# Reshaping a minibinder against an HPt domain-containing protein

The starting design is a 63-residue helical minibinder that lays its third helix across the target, an HPt domain-containing protein from Lachnospiraceae.

Target sequence: MLTIEKLKEYGADTDEGLKRCMGNEGLYLRLAAMAAQQPEFGQLENYIKDHDMKSAFQAAHSLKGVIGNLSITPLYEKVCEITELLRYESPADYDDLVKTIIELRDKYRSLCE

Starting binder: NKEEKRKEAIEKAIYVLKELGYDFDEFEKKEPAEKKRFLDFLVGIVYLLFGNGGFDFEEFLDQ

Predicted complex (target, then binder):
């Protein structure tokens, strides 16, 4: 089960996340557990594989919004990085960035078990 | 349509406040900026998580 302690160990800014939830721990943990299961992680991976960079941007931008609002910092930083690169269609090793995001997502999901 | 989805997210956000047992009189007494930040946060999260039909809002509330 996801806990504040597990999120802190992962690197989340739980003080900020709880503040945004007006101190409601139950709300914060429910939203965080749901965010770990977002289909946009898999969609981002598939769009990058298919070189559909505009759809990849939209998936990444959606992930950024949710993960950022919940202050899941390590994942947020990487999602921000790929989102900005996709926004401007900058040259980058997108396969490597997605691999890192998926690994971070998998660790995050393991906290919910 | 984004405006329709946003209206729906606002309604769901109010429902979340009710289900969490928030005292609406106490909430209304909070500073306007604090109320706006929380509602924007909750509406945004509800819009992103539930607006595409990927998650069941009723199941979320029944945990």

Along that helix, the binder's F38 and F41 cover the region around the target's C21, while I45, L48 and L49 continue across to the target's V66. At one end, binder F27 and K30 lean on target M22. At the other, binder F50, F55 and F60 gather around target M34.

All structures and binding outcomes here are computational estimates, and none has been measured. Each round makes one or more replacements in the binder and compares the result with the reference, the best design up to that point.

## Round 1: L42Q

We begin with L42Q, and the predicted verdict is a loss. The leucine, on helix 3, only grazes the target's L27, yet the glutamine variant cannot be placed reliably on the target. One possibility is that a polar amide sits poorly so close to the hydrophobic center of the interface.

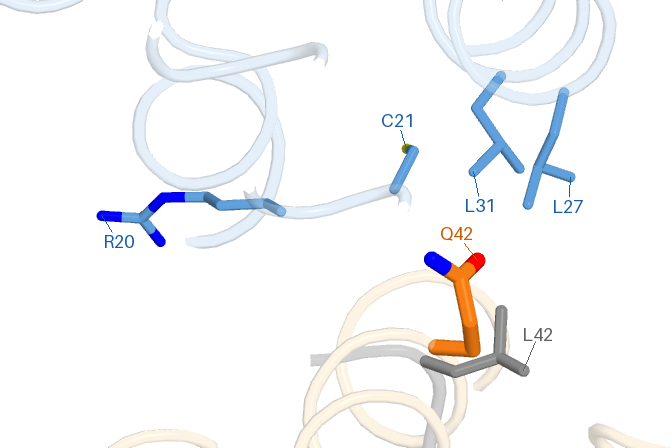
L42Q near target R20, C21, L27 and L31, with the old side chain gray, the new one orange and target residues blue. Only one of the repeated predictions is pictured each time, with dashes for its possible hydrogen bonds; the text follows the consensus of the predictions, so the two can differ.

## Round 2: F41Q/L49I/F60D

Carrying F41Q/L49I/F60D, the modelled complex appears less stable than the reference. F41 lies against target R20, C21, L31 and N69, L49 against M34, Q38 and V66, and F60, on helix 4, against R30 and M34. No dependable pose emerges for the variant. Trading two aromatic rings for polar groups is probably costly, but the three effects cannot be separated.

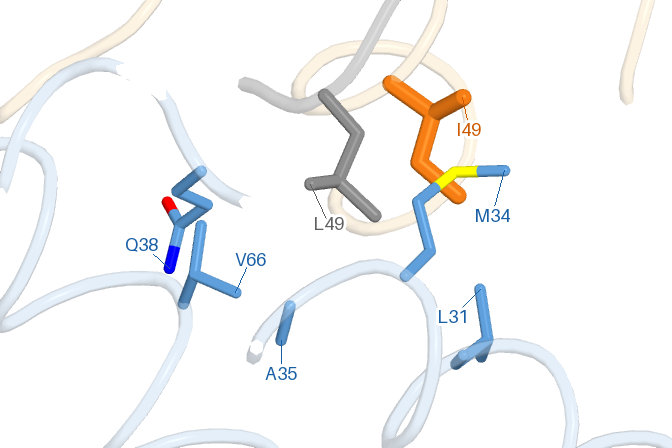
L49I among target L31, M34, A35, Q38 and V66, with the variant laid onto the earlier design's pose.

## Round 3: F41G

In the presence of F41G, predicted binding is diminished. Glycine removes the whole ring that spans target R20, C21, L31 and N69, and the binder's placement becomes uncertain. The likely costs are an unfilled hollow and a more flexible helix 3.

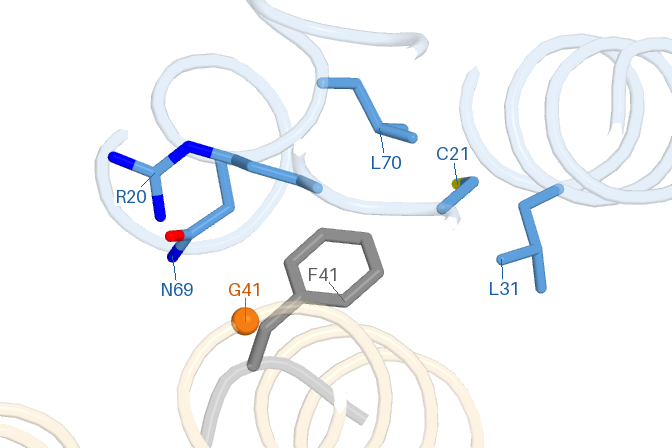
F41G beside target R20, C21, L31, N69 and L70.

## Round 4: E34R/F41Y/L48Y

With E34R/F41Y/L48Y, the computed complex seems more loosely bound. These replacements reverse a charge at the fringe of target M22, add a hydroxyl to the ring near target L31, and enlarge the side chain lying over target G65 and V66. Any of them could be responsible, and the pose is too uncertain to tell us which.

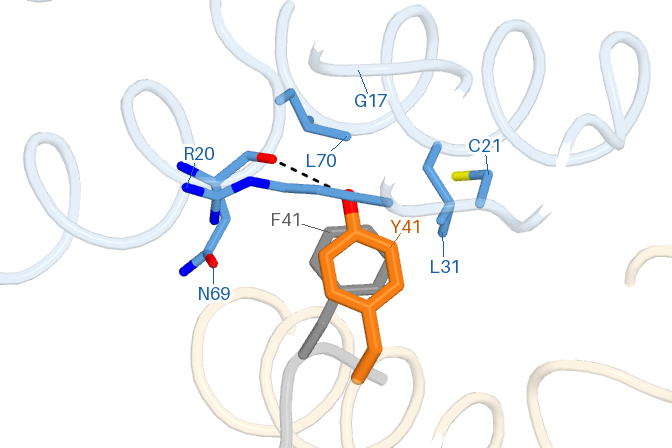
F41Y with target G17, R20, C21, L31, N69 and L70.

## Round 5: I45T

Following I45T, the target is expected to be bound better than by the reference. The isoleucine, midway along helix 3, touches target L31, V66, N69 and L70. Threonine gives up V66 but keeps both leucines and forms a hydrogen bond to N69, while binder L49 gains contact with target A35. Threonine seems suited to this boundary, offering a methyl group to the nonpolar side and a hydroxyl to the amide. I45T is carried forward.

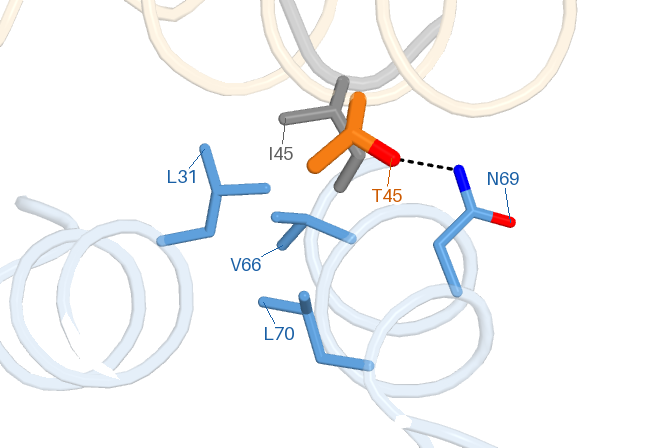
I45T among target L31, V66, N69 and L70.

## Round 6: Y22F

The Y22F change helps predicted binding. This binder loop residue rests against the target's N24 as tyrosine and only brushes it as phenylalanine. Contact decreases, so the interface offers no clear explanation for the gain from dropping the hydroxyl. The reference now carries Y22F/I45T.

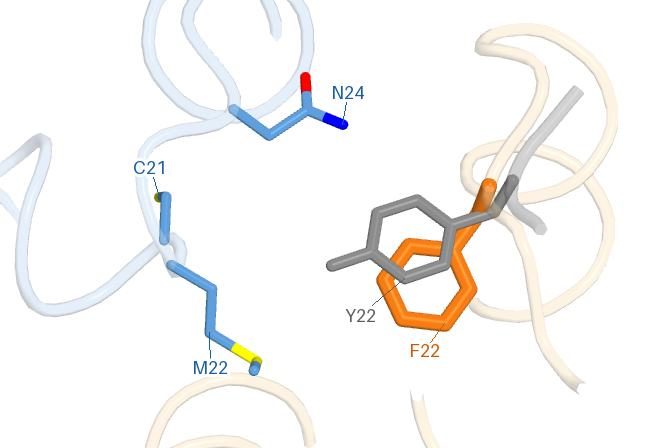
Y22F near target C21, M22 and N24.

## Round 7: L48T

Next is L48T, and the computed verdict is a large loss. In the reference, L48 covers target G65 and V66 and makes a backbone hydrogen bond with target Q38. Threonine keeps only V66, and binder T45 loses target L70 as well. A glycine leaves an exposed patch on the target helix, which leucine appears to cover and the shorter threonine does not.

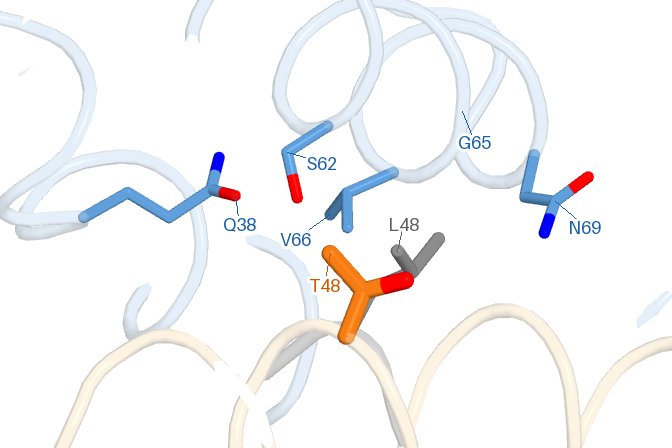
L48T with target Q38, S62, G65, V66 and N69.

## Round 8: F22L

Carrying F22L, the modelled complex appears less stable than the reference. The phenylalanine's faint touch on target N24 disappears, and leucine finds no lasting partner. That is little to account for the loss. Perhaps a plain aromatic ring supports this binder loop better than either leucine or tyrosine.

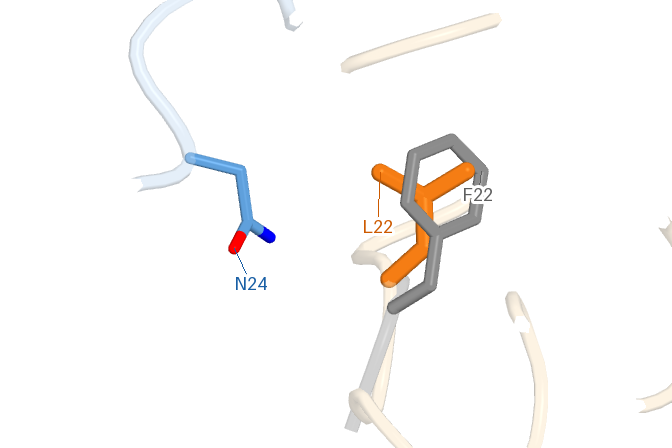
F22L beside target N24.

## Round 9: F27V

In the presence of F27V, predicted binding is weaker. F27 reaches from helix 2 onto the target's M22, which valine hardly meets. Binder F22 settles against target N24, apparently without making up the difference. Methionine pairs well with aromatic rings, and valine probably lacks both the reach and the surface.

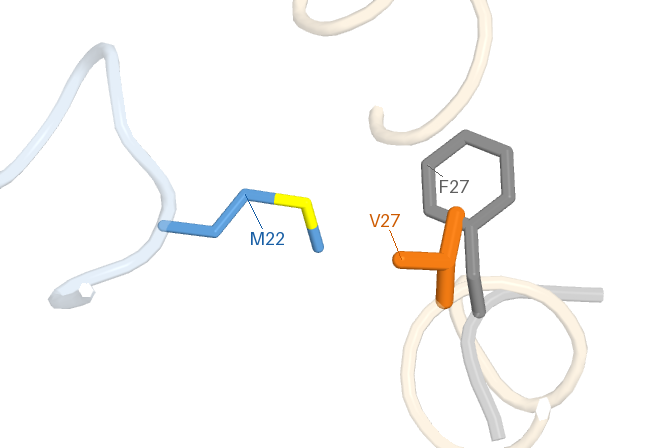
F27V next to target M22.

## Round 10: F38L

With F38L, the computed complex seems much more loosely bound. F38 bridges target C21, M22 and L27, whereas leucine holds only M22, and the binder moves on the target. Binder F22 and E26 take up contact with target M22 as K30 and E34 let go of it, and F41 loses target L31. The ring at 38 appears to set the register for this end of the interface.

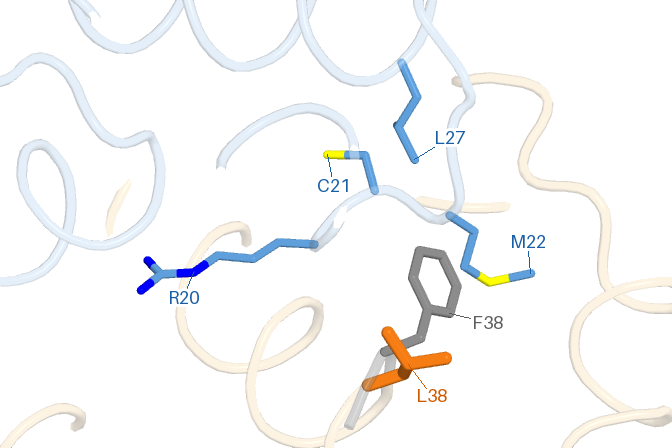
F38L among target R20, C21, M22 and L27.

## Round 11: L17F

Following L17F, the target is predicted to be bound far worse than by the reference. L17, on helix 1, sits against the target's L27, and with phenylalanine there is no trustworthy pose. I suspect the ring is too bulky for this space, though no new contacts are available to confirm it.

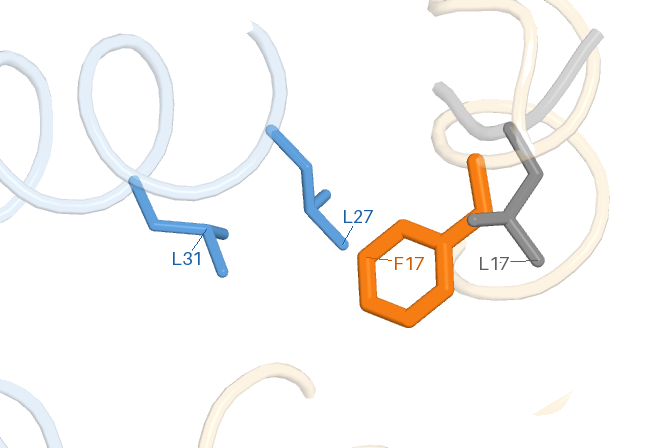
L17F near target L27 and L31.

## Round 12: F41V

The F41V change badly hurts predicted binding. In the current reference, F41 touches target R20, C21, L31, N69 and L70. Valine keeps the polar R20 and N69 but misses the nonpolar residues, and binder T45 also loses target L70. Hydrophobic character alone seems insufficient without the size to fill the site.

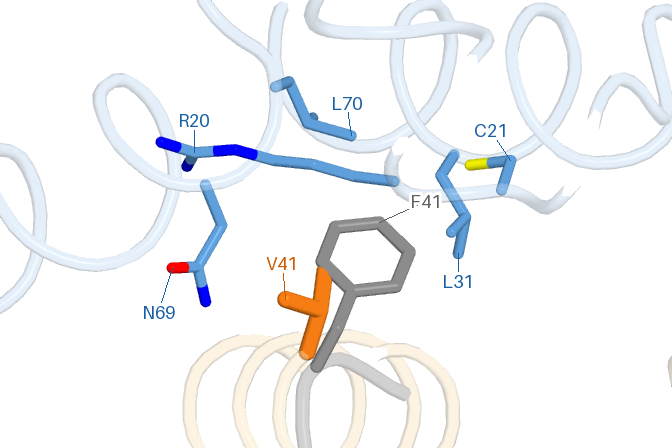
F41V with target R20, C21, L31, N69 and L70.

## Round 13: F41R

For F41R, the predicted verdict is a large loss. Of the phenylalanine's partners, arginine retains only target R20, bringing two positive charges close together. Binder T45 also comes away from target L31 and L70. Repulsion probably adds to the problem shared with glycine and valine, which is that none supplies a broad nonpolar face.

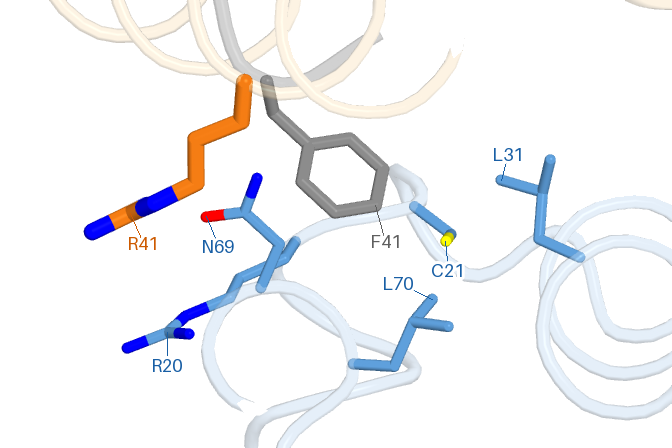
F41R with target R20, C21, L31, N69 and L70.

## Round 14: G44Y/F55N/D62K

Carrying G44Y/F55N/D62K, the modelled complex appears more stable than the reference. Position 44, on helix 3, skims target N69 as either glycine or tyrosine. Loop residue 55 has by now drifted off the target, and neither it nor residue 62, on helix 4, makes lasting contact before or after. The contacts do not explain the gain. Replacing a helical glycine could steady the binder, but no single replacement can take the credit. All three join the reference.

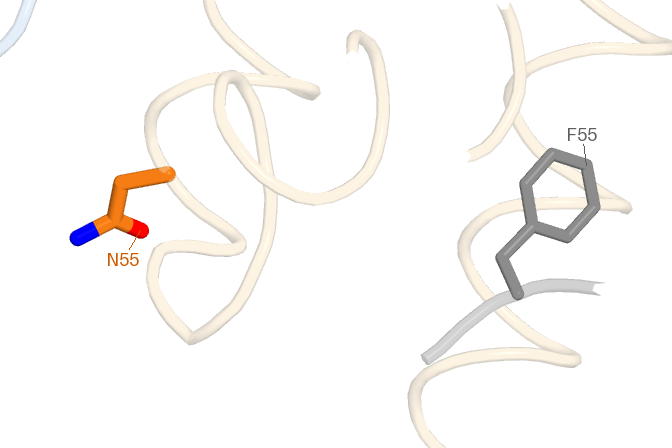
F55N, with the old binder laid onto the new pose and no target residue close enough to draw.

## Round 15: L48F

In the presence of L48F, predicted binding is reduced. The ring keeps target V66 but meets S62 in place of G65, and the backbone hydrogen bond to target Q38 is gone. Binder Y44 picks up target G65 instead. Threonine lost the same two leucine contacts, which suggests that this site selects for shape and that extra bulk is no substitute.

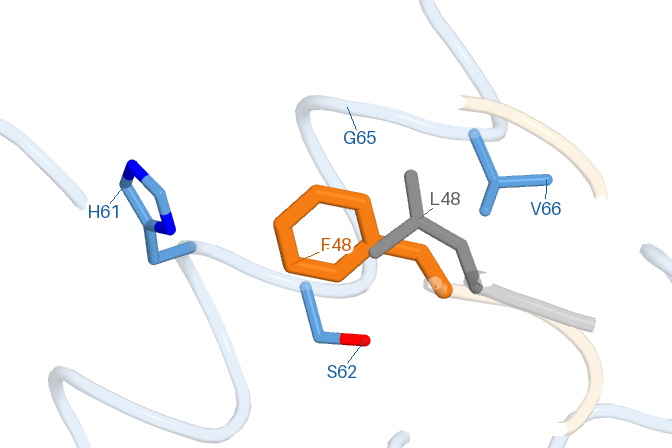
L48F beside target H61, S62, G65 and V66.

## Round 16: F27L/L42F/D56W

With F27L/L42F/D56W, the computed complex seems far more loosely bound. Leucine at 27 still meets target M22, and the ring at 42 adds target L31 to its contact with L27. Tryptophan at 56 loses the loop's light touch on target M34 and P39. On helix 1, binder L17 loses target L27 and L20 loses target G26, while binder F22 moves onto target L27. Crowding at 42 might displace helix 1, but that replacement is not tested alone.

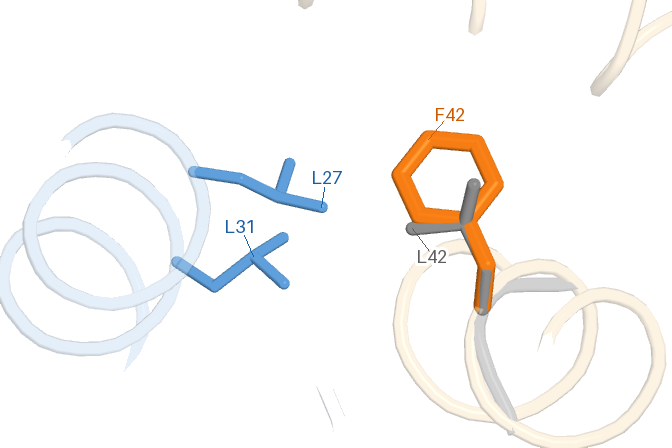
L42F against target L27 and L31.

## Round 17: F50L

Following F50L, the target is expected to be bound better than by the reference. F50, late in helix 3, rests on target M34, while leucine has no persistent contact there. Binder F60 also leaves target R30. Since both changes are losses of contact, they do not explain the improvement, though they suggest that neither contact is essential. F50L is kept.

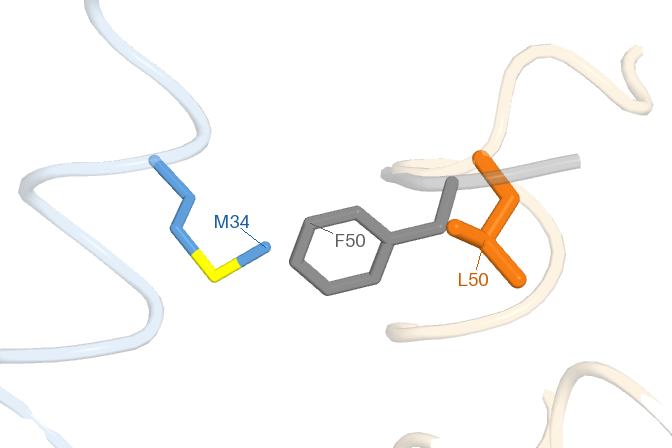
F50L near target M34.

## Round 18: E34K

The E34K change severely hurts predicted binding. E34, early in helix 3, lies against target M22. Lysine does not, and the binder settles differently, with its L20, K30 and F38 losing target G26, M22 and C21, respectively. No salt bridge to the target is broken, so the effect may be indirect. With binder K30 nearby and more basic residues just along the helix, the acid could be stabilizing the binder itself. That would also fit the loss with E34R, although it came with other replacements.

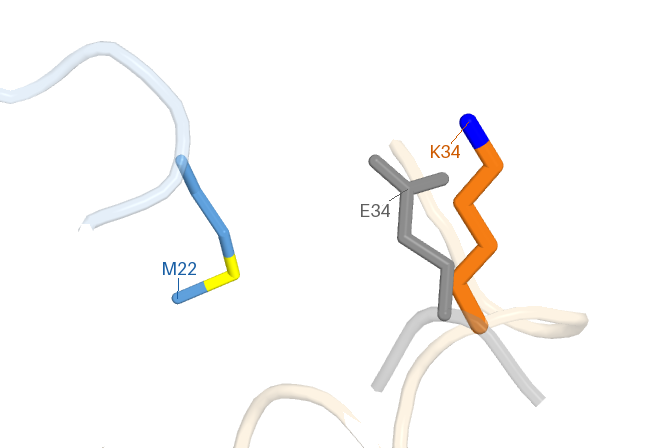
E34K next to target M22.

## Round 19: E19Q/F27L/L42H

For E19Q/F27L/L42H, the computed verdict is a large loss. Glutamine at 19 forfeits helix 1's salt bridge with target R30, and leucine at 27 falls away from target M22. Histidine at 42 leaves target L27 and L31 to touch C21 and hydrogen-bond to the backbone of R20.

The binder reorients. Its L17 and L20 leave target L27, and L20 also trades target G26 for M34. New backbone hydrogen bonds link binder L20 to target R30 and binder G21 to target N24. These apparently cannot make up for the lost packing and charge pair, though the blame cannot be divided among the replacements.

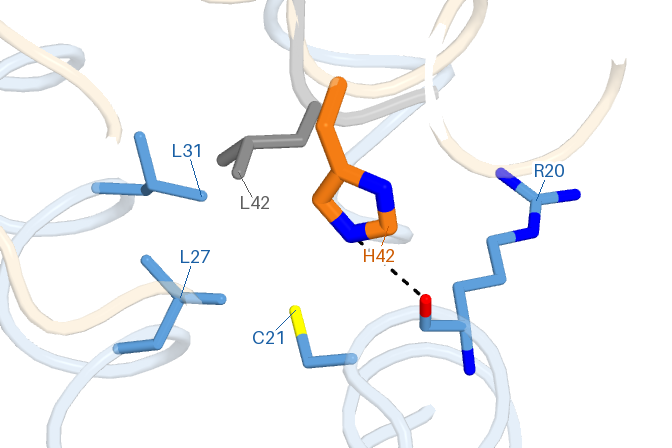
L42H among target R20, C21, L27 and L31.

## The resulting design: Y22F/G44Y/I45T/F50L/F55N/D62K

The best design is the reference established in round 17. It is predicted to bind far better than the starting design, and its interface is modelled with confidence.

Final binder: NKEEKRKEAIEKAIYVLKELGFDFDEFEKKEPAEKKRFLDFLVYTVYLLLGNGGNDFEEFLKQ

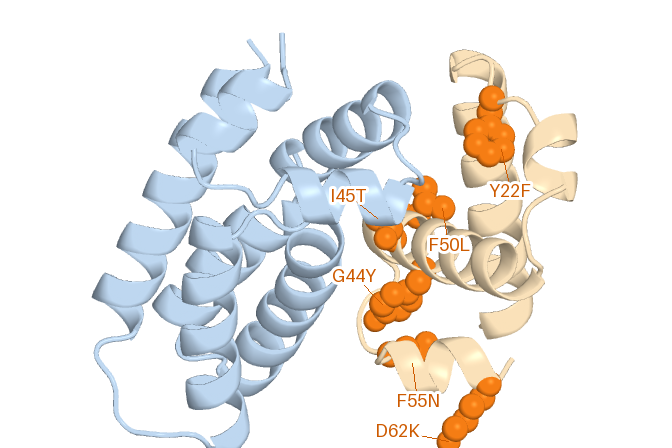
The whole final complex, with the target pale blue, the binder pale orange and the side chains that differ from the start as orange spheres.

## What this target asks of a binder

The predictions favor a closely fitted hydrophobic stripe along helix 3. Phenylalanine is preferred at 38, over target C21, M22 and L27, and at 41, between target R20, C21, L31 and N69. Leucine suits 42, against target L27 and L31, and 48, over target G65 and V66. L49 completes the stripe at target M34, A35, Q38 and V66, although it is never varied alone. The favored polar exception is threonine at 45, which hydrogen-bonds to target N69 while touching L70.

Around that stripe, the models favor phenylalanine at 27 and glutamate at 34 beside target M22, and phenylalanine in the loop at 22. Helix 1 contributes L17 and L20 against target L27, along with a salt bridge from E19 to target R30 whose individual worth is untested. The aromatic rings at 50 and 55 appear dispensable.

The predictions argue against shrinking the rings at 27, 38 and 41, adding bulk at 17 or 48, putting a polar residue at 42 or 48, and placing positive charge at 34 or 41. At these positions, they favor side chains that match the shape of the target surface and keep their neighbors in place.